Interviewer: The target is a Knr4/Smi1-like domain-containing protein, with this sequence: MPLLNEIRTKIERDFHRQLPDIYFELLKFSNGFLFESGVVIYSPDEVFERNQTFEVQKYAEDYLAIGVDSGGISILIPFLGTGVFIVDQGSMDPNDMSKISDSLMNWFKAGCQI

The starting minibinder is: MMTKRERKLKQFREMRKGFLAVMKEIEDMDPNSERYKMLKELLPAQENIMKKALKSVMSEEEIEKLIDELNKQ

A model of the two together, with the target as the first chain:
Amino acid sequence: MPLLNEIRTKIERDFHRQLPDIYFELLKFSNGFLFESGVVIYSPDEVFERNQTFEVQKYAEDYLAIGVDSGGISILIPFLGTGVFIVDQGSMDPNDMSKISDSLMNWFKAGCQI
Amino acid sequence: MMTKRERKLKQFREMRKGFLAVMKEIEDMDPNSERYKMLKELLPAQENIMKKALKSVMSEEEIEKLIDELNKQ
Repeated sequence: MPLLNEIRTKIERDFHRQLPDIYFELLKFSNGFLFESGVVIYSPDEVFERNQTFEVQKYAEDYLAIGVDSGGISILIPFLGTGVFIVDQGSMDPNDMSKISDSLMNWFKAGCQI
Repeated sequence: MMTKRERKLKQFREMRKGFLAVMKEIEDMDPNSERYKMLKELLPAQENIMKKALKSVMSEEEIEKLIDELNKQ
């Protein structure tokens, strides 16, 4: 029974955007898990609220914040294309973003490090 | 109050639930599909992450025994 399809439909409706397939597959494994790097991936229930609270799409329209580290660094993926990026949650300025991986798959395989 | 070891074991068991759910989905999936290929790449990555999380609180021998125990379900 594909419970994730209902969750995916809700999230994509909330953002008014399609989201990458790999993101939803990753949520099956990493939802709320605290990685050894200090990273936490937002749960499906909180990802929209977290993006709203930090006004992510207001300042970085083309990016989804998928998680955070213990130091308040936001982890983002683009809605279109590939790559994993970081920025201070207090900034959310695309000009301050640093690319830390070429893809979400590679970032995950490396242990979600920042 | 949970110990660091107990907390990491709890996290490991939760992540393993997701791991097992994906294993079940793959049983009926088209092996030529892009989704199958993606999940086959994610599964070993997830297992590695789970093992690394335990290395701070367990020996490798203990981790191997835990994984063997879970594989006998």

Designer: Every structure and binding outcome here is a prediction, with no measured affinity behind it.

Interviewer: What does E25D/M38K do?

Designer: Predicted binding is far weaker, with no reliable pose. In the starting binder, Glu25 forms a salt bridge with target Lys28, and Met38 rests against target Asp21, Ile22 and Glu25. Aspartate may be too short for that bridge, and lysine may suit Ile22 poorly.

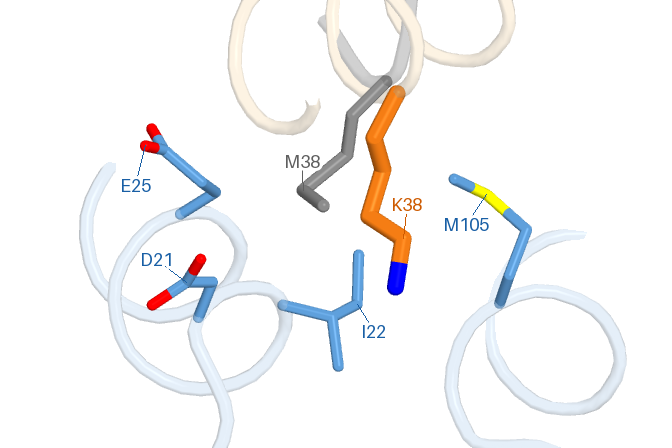
M38K overlaid on the earlier pose near target Asp21, Ile22, Glu25 and Met105, with the old side chain gray, the new orange and target residues blue. The close-ups each come from a single predicted structure, whose polar contacts are dashed; the text follows the consensus of the predictions, so the two can differ.

Interviewer: And E41Y/L43Q/S56P?

Designer: Computed binding drops sharply, and the placement becomes uncertain. Tyrosine cannot keep binder Glu41's salt bridge to target Lys109, glutamine makes the contact with target Phe29 polar, and proline restricts a binder loop. Any of these could contribute.

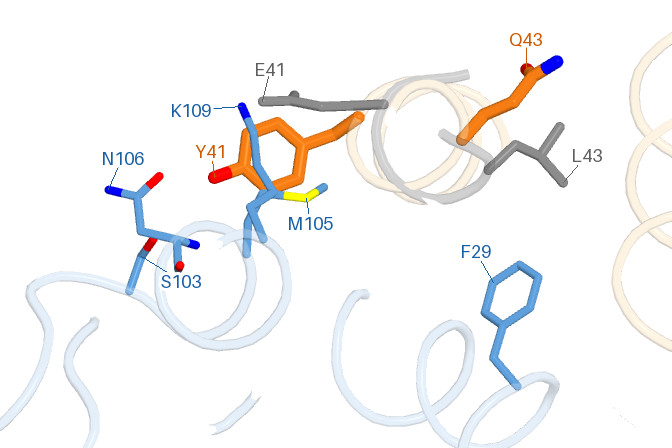
E41Y/L43Q overlaid on the earlier pose near target Phe29, Met105 and Lys109.

Interviewer: What about E25R/L42G?

Designer: This is expected to be a much weaker binder, with no dependable pose. Binder Leu42, on the second helix, lies against target Ile22, Glu25, Phe29, Met105 and Phe108, so glycine probably leaves a cavity. Arginine also brings positive charge toward target Lys28.

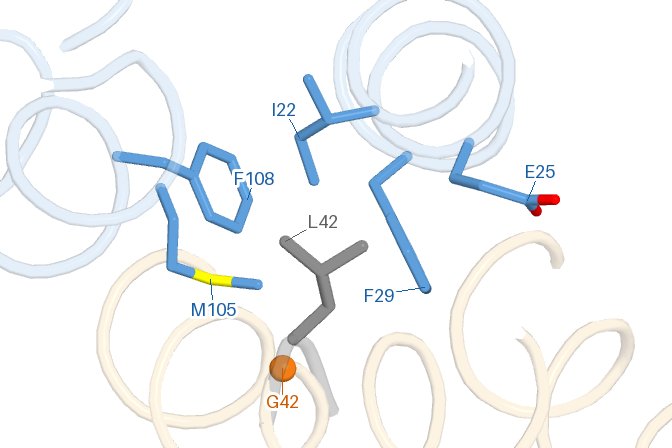
L42G overlaid on the earlier pose beside target Ile22, Phe29, Met105 and Phe108.

Interviewer: How does M15Y/K52H fare?

Designer: The modelled interaction gets weaker. Binder Tyr15 keeps methionine's contact with target Phe33 and adds Phe29 and Ser30, while His52 settles against target Glu36. Binder Arg35 loses its packing with target Glu25, but the contacts don't clearly explain the decline.

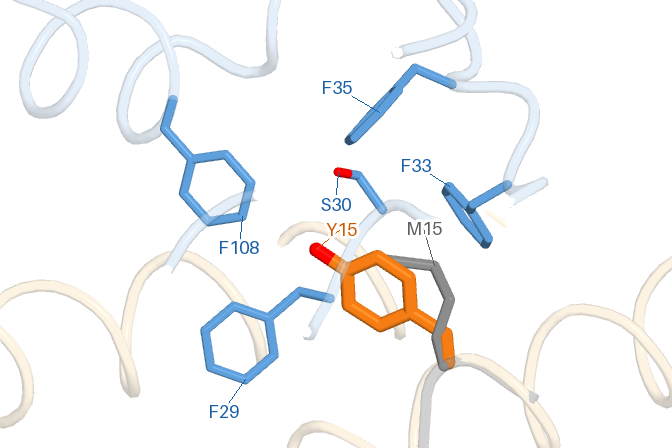
M15Y beside target Phe29, Ser30 and Phe33.

Interviewer: What happens with M38I/Q46V?

Designer: It is expected to enhance affinity and becomes the running best. Binder Ile38 trades target Asp21 and Ile22 for Met105, a plausible hydrophobic partner. Val46 still meets target Phe29 but gives up glutamine's backbone hydrogen bond there. Elsewhere, binder Glu14 gains a hydrogen bond to target Asn31's backbone. Neither mutation can be credited alone.

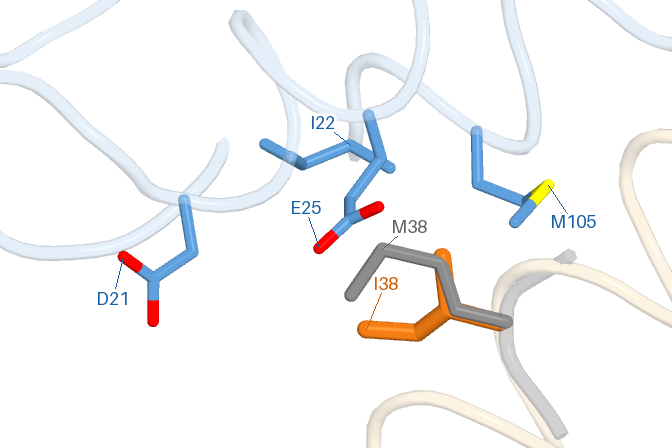
M38I near target Asp21, Ile22, Glu25 and Met105.

Interviewer: And Q11N/G18P/L42M on that background?

Designer: Computed binding goes down. Binder Met42 adds target Ile22 and Pro18 meets target Phe29, but Asn11 loses glutamine's hydrogen bond to target Leu34's backbone. Binder Glu14 and Ser56 lose their hydrogen bonds too, which may outweigh the added packing.

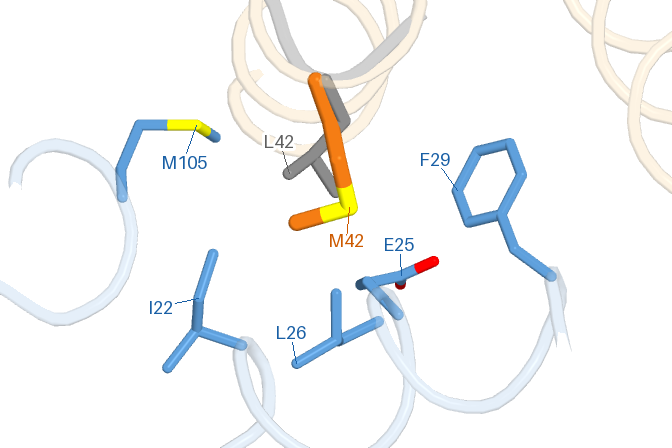
L42M among target Ile22, Leu26, Phe29 and Met105.

Interviewer: What does I49A/S56T give?

Designer: Predicted binding is much weaker. Binder Ile49 leans on target Phe35 and Phe108, which alanine only grazes, probably leaving those rings poorly covered. Binder Ser56's hydrogen bond and Lys8's salt bridge, both to target Glu36, also disappear.

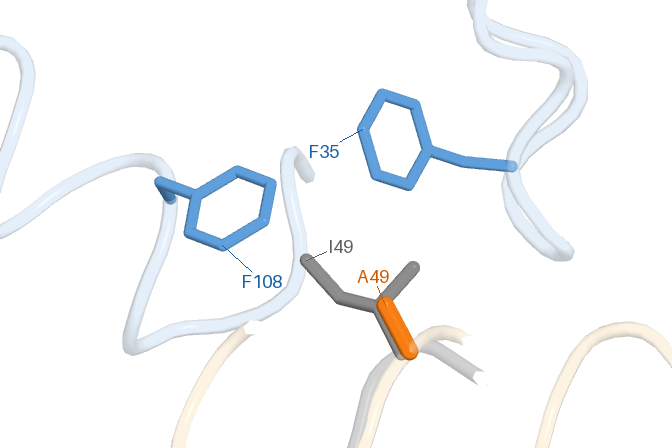
I49A beside target Phe35 and Phe108.

Interviewer: How about E14L/V46F?

Designer: It is expected to reduce affinity greatly. Binder Phe46 reaches target Phe108 as well as Phe29, but Leu14 lets go of target Ser30 and Asn31. Hydrogen bonds to target Leu34 and Glu36 also vanish, so perhaps the bulky ring shifts the binder.

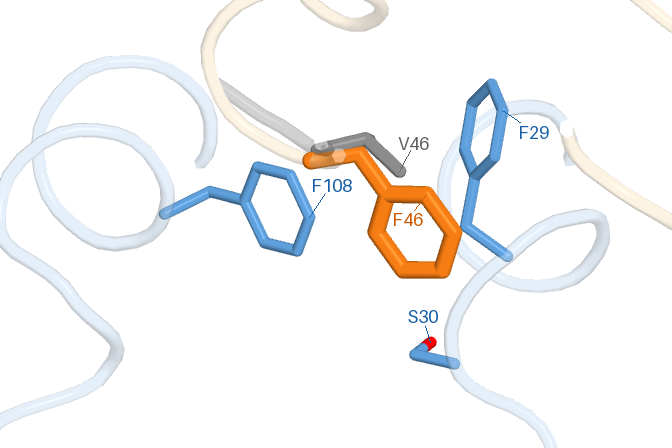
V46F near target Phe29, Ser30 and Phe108.

Interviewer: And E14T/E41M/L42K?

Designer: The modelled interaction gets far weaker, and no trustworthy pose emerges. Binder Lys42 would put a charge among target Leu26, Phe29 and Met105, which is probably costly. Met41 cannot form the salt bridge to target Lys109, and Thr14 may not reach target Asn31.

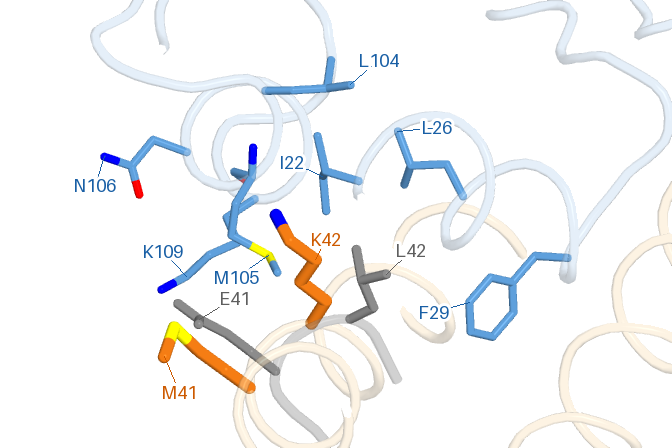
L42K/E41M overlaid on the earlier pose near target Leu26, Phe29, Met105 and Lys109.

Interviewer: What comes of Q11N/A45G?

Designer: Computed binding falls steeply. Binder Asn11 only brushes target Leu34, without the hydrogen bond, and Gly45 loses alanine's contact with target Lys109. Glycine may also loosen the second helix.

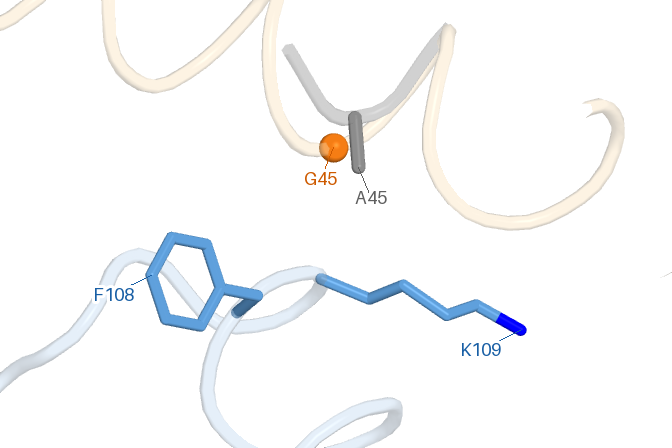
A45G beside target Phe108 and Lys109.

Interviewer: What about M15L/E41L?

Designer: This is expected to be a weaker binder. Binder Leu15 keeps target Phe33 and adds Ser30. Leu41 stays against target Met105 but loses Lys109 and its salt bridge, the likelier cost.

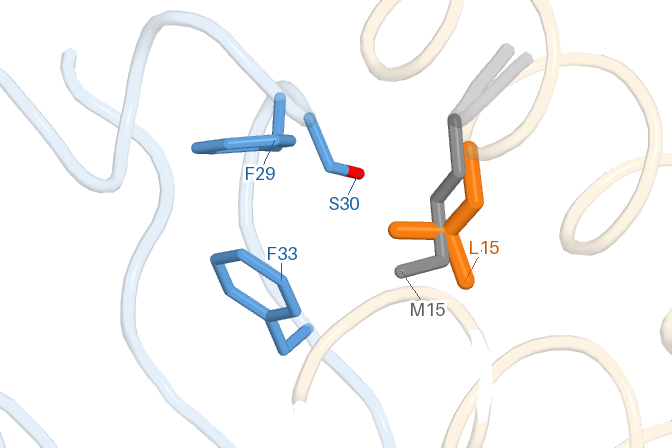
M15L near target Phe29, Ser30 and Phe33.

Interviewer: And E25F/L39K/A45M?

Designer: Predicted binding weakens greatly, leaving the pose unresolved. Phenylalanine removes the salt bridge to target Lys28. Binder Leu39, which sits against target Glu25, becomes a cation near that same lysine, and methionine may crowd the space beside target Lys109.

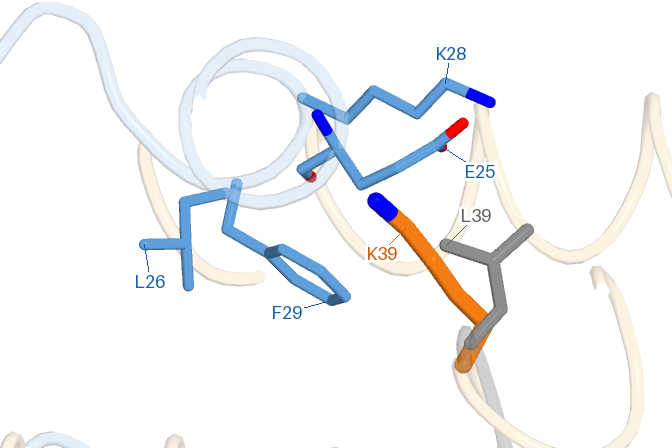
L39K overlaid on the earlier pose near target Glu25, Lys28 and Phe29.

Interviewer: How does Q11N/E14L/L42M do?

Designer: Predicted binding is stronger, making this the running best. Binder Asn11 holds the hydrogen bond to target Leu34 and meets Phe33. Leu14 touches target Gly32 and bonds to Asn31 through its own backbone. Flexible Met42 extends leucine's contacts to target Ile22 and Phe108. Each mutation also appears in a variant with weaker computed binding, so context seems to matter.

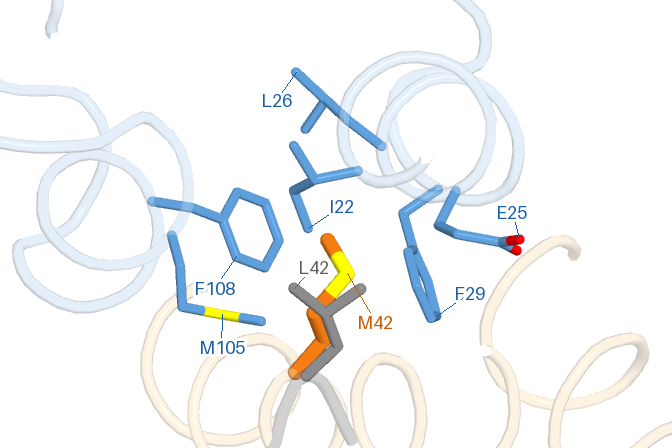
L42M among target Ile22, Leu26, Phe29, Met105 and Phe108.

Interviewer: What does R13E/A53V do from there?

Designer: It is expected to reduce affinity substantially. Binder position 13 has no lasting target contact with either side chain. Ala53 sits against target Phe33, whereas valine only skims Phe33 and Glu36. A branched side chain may fit badly here, though the contacts hardly explain so large a drop.

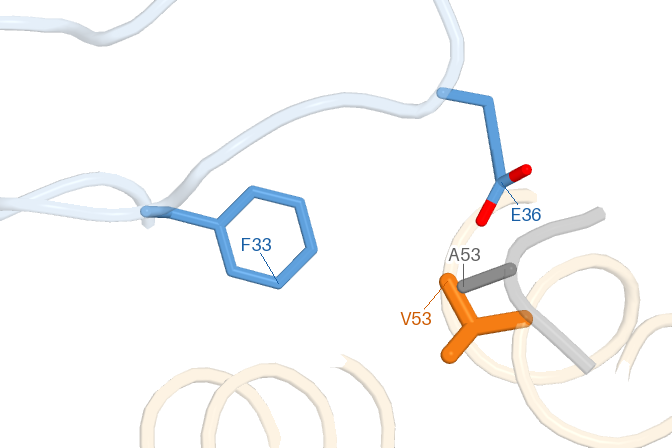
A53V near target Phe33 and Glu36.

Interviewer: And R35K/K52N?

Designer: Computed binding goes down. Binder Lys35 touches target Glu25 without arginine's salt bridge, yet remains near the like charge of target Lys28, probably a poor trade. Position 52 stays peripheral, while binder Asn11 loses target Phe33 and Leu34.

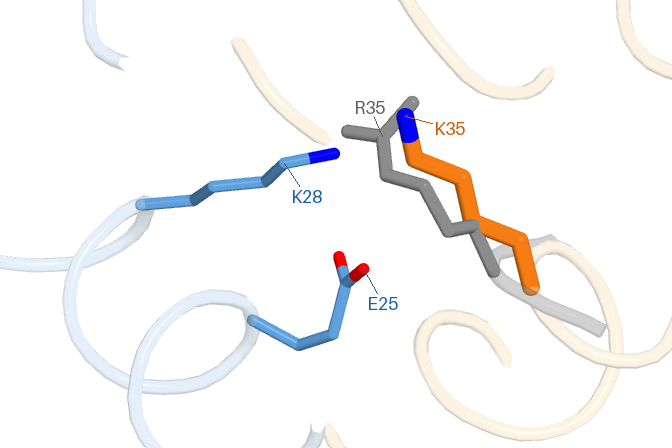
R35K beside target Glu25 and Lys28.

Interviewer: What about N11E/G18E?

Designer: The modelled interaction becomes much weaker. Binder Glu11 loses asparagine's contacts with target Phe33 and Leu34, hydrogen bond included, plausibly because a carboxylate cannot donate one. Glu18 presses a charge against target Phe29, which glycine scarcely reaches.

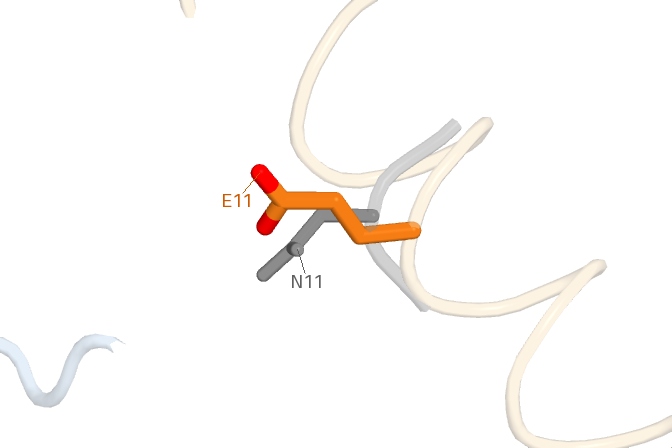
N11E with the earlier binder overlaid on the new pose, and no target residue near enough to draw.

Interviewer: And G18P/V46Q?

Designer: This is expected to be a stronger binder, and both mutations are kept. Binder Pro18 gains contact with target Asn31. The restored Gln46 touches target Phe29 and Phe108, as valine does in the previous running best. Binder Arg35, Ile38 and Leu39 also gain target Leu4, Asp21 and Lys28, respectively, suggesting a small repositioning that cannot be assigned to either mutation.

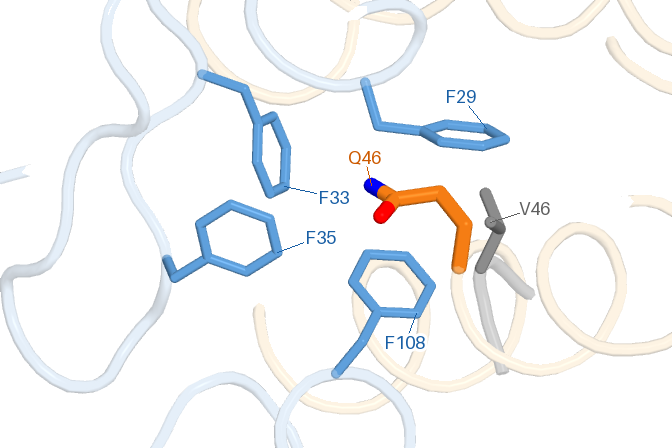
V46Q near target Phe29, Phe33, Phe35 and Phe108.

Interviewer: Which design is best overall?

Designer: That one, which carries Q11N/E14L/G18P/M38I/L42M relative to the start. Its predicted binding is far stronger than the starting design's, and its interface is confidently modelled. Its sequence is: MMTKRERKLKNFRLMRKPFLAVMKEIEDMDPNSERYKILKEMLPAQENIMKKALKSVMSEEEIEKLIDELNKQ

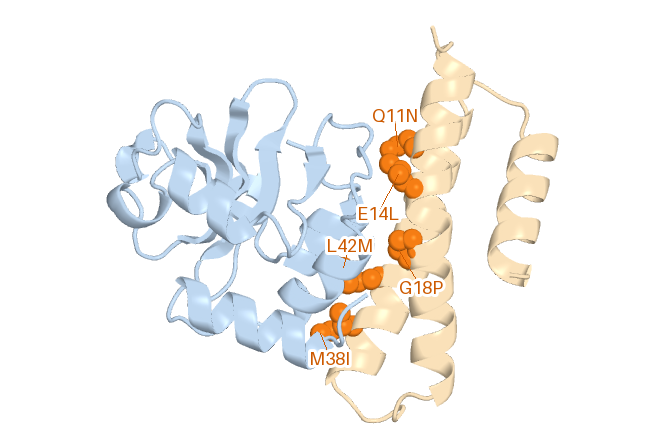
The final complex, with the target pale blue, the binder pale orange and side chains that differ from the start as orange spheres.

Interviewer: What does this target want from a binder?

Designer: The predictions favor hydrophobic cover for target Phe29, Phe33, Phe35, Met105 and Phe108, supplied by binder Met15, Val22, Ile38, Met42, Leu43 and Ile49. They favor alanine at binder positions 45 and 53, and glutamine or valine at 46. Along the target's loop, binder Asn11 and the backbone of Leu14 provide hydrogen bonds, with Pro18 alongside.

Around that core, they favor complementary charges: binder Lys8 with target Glu36, binder Glu25 with target Lys28, binder Arg35 with target Glu25, and binder Glu41 with target Lys109.

They disfavor breaking those pairs, putting charge at binder positions 18, 38, 39 or 42, shrinking 42 or 49 to glycine or alanine, and adding aromatic rings at 15 or 46. Since every variant combines mutations, these preferences for individual positions remain inferences.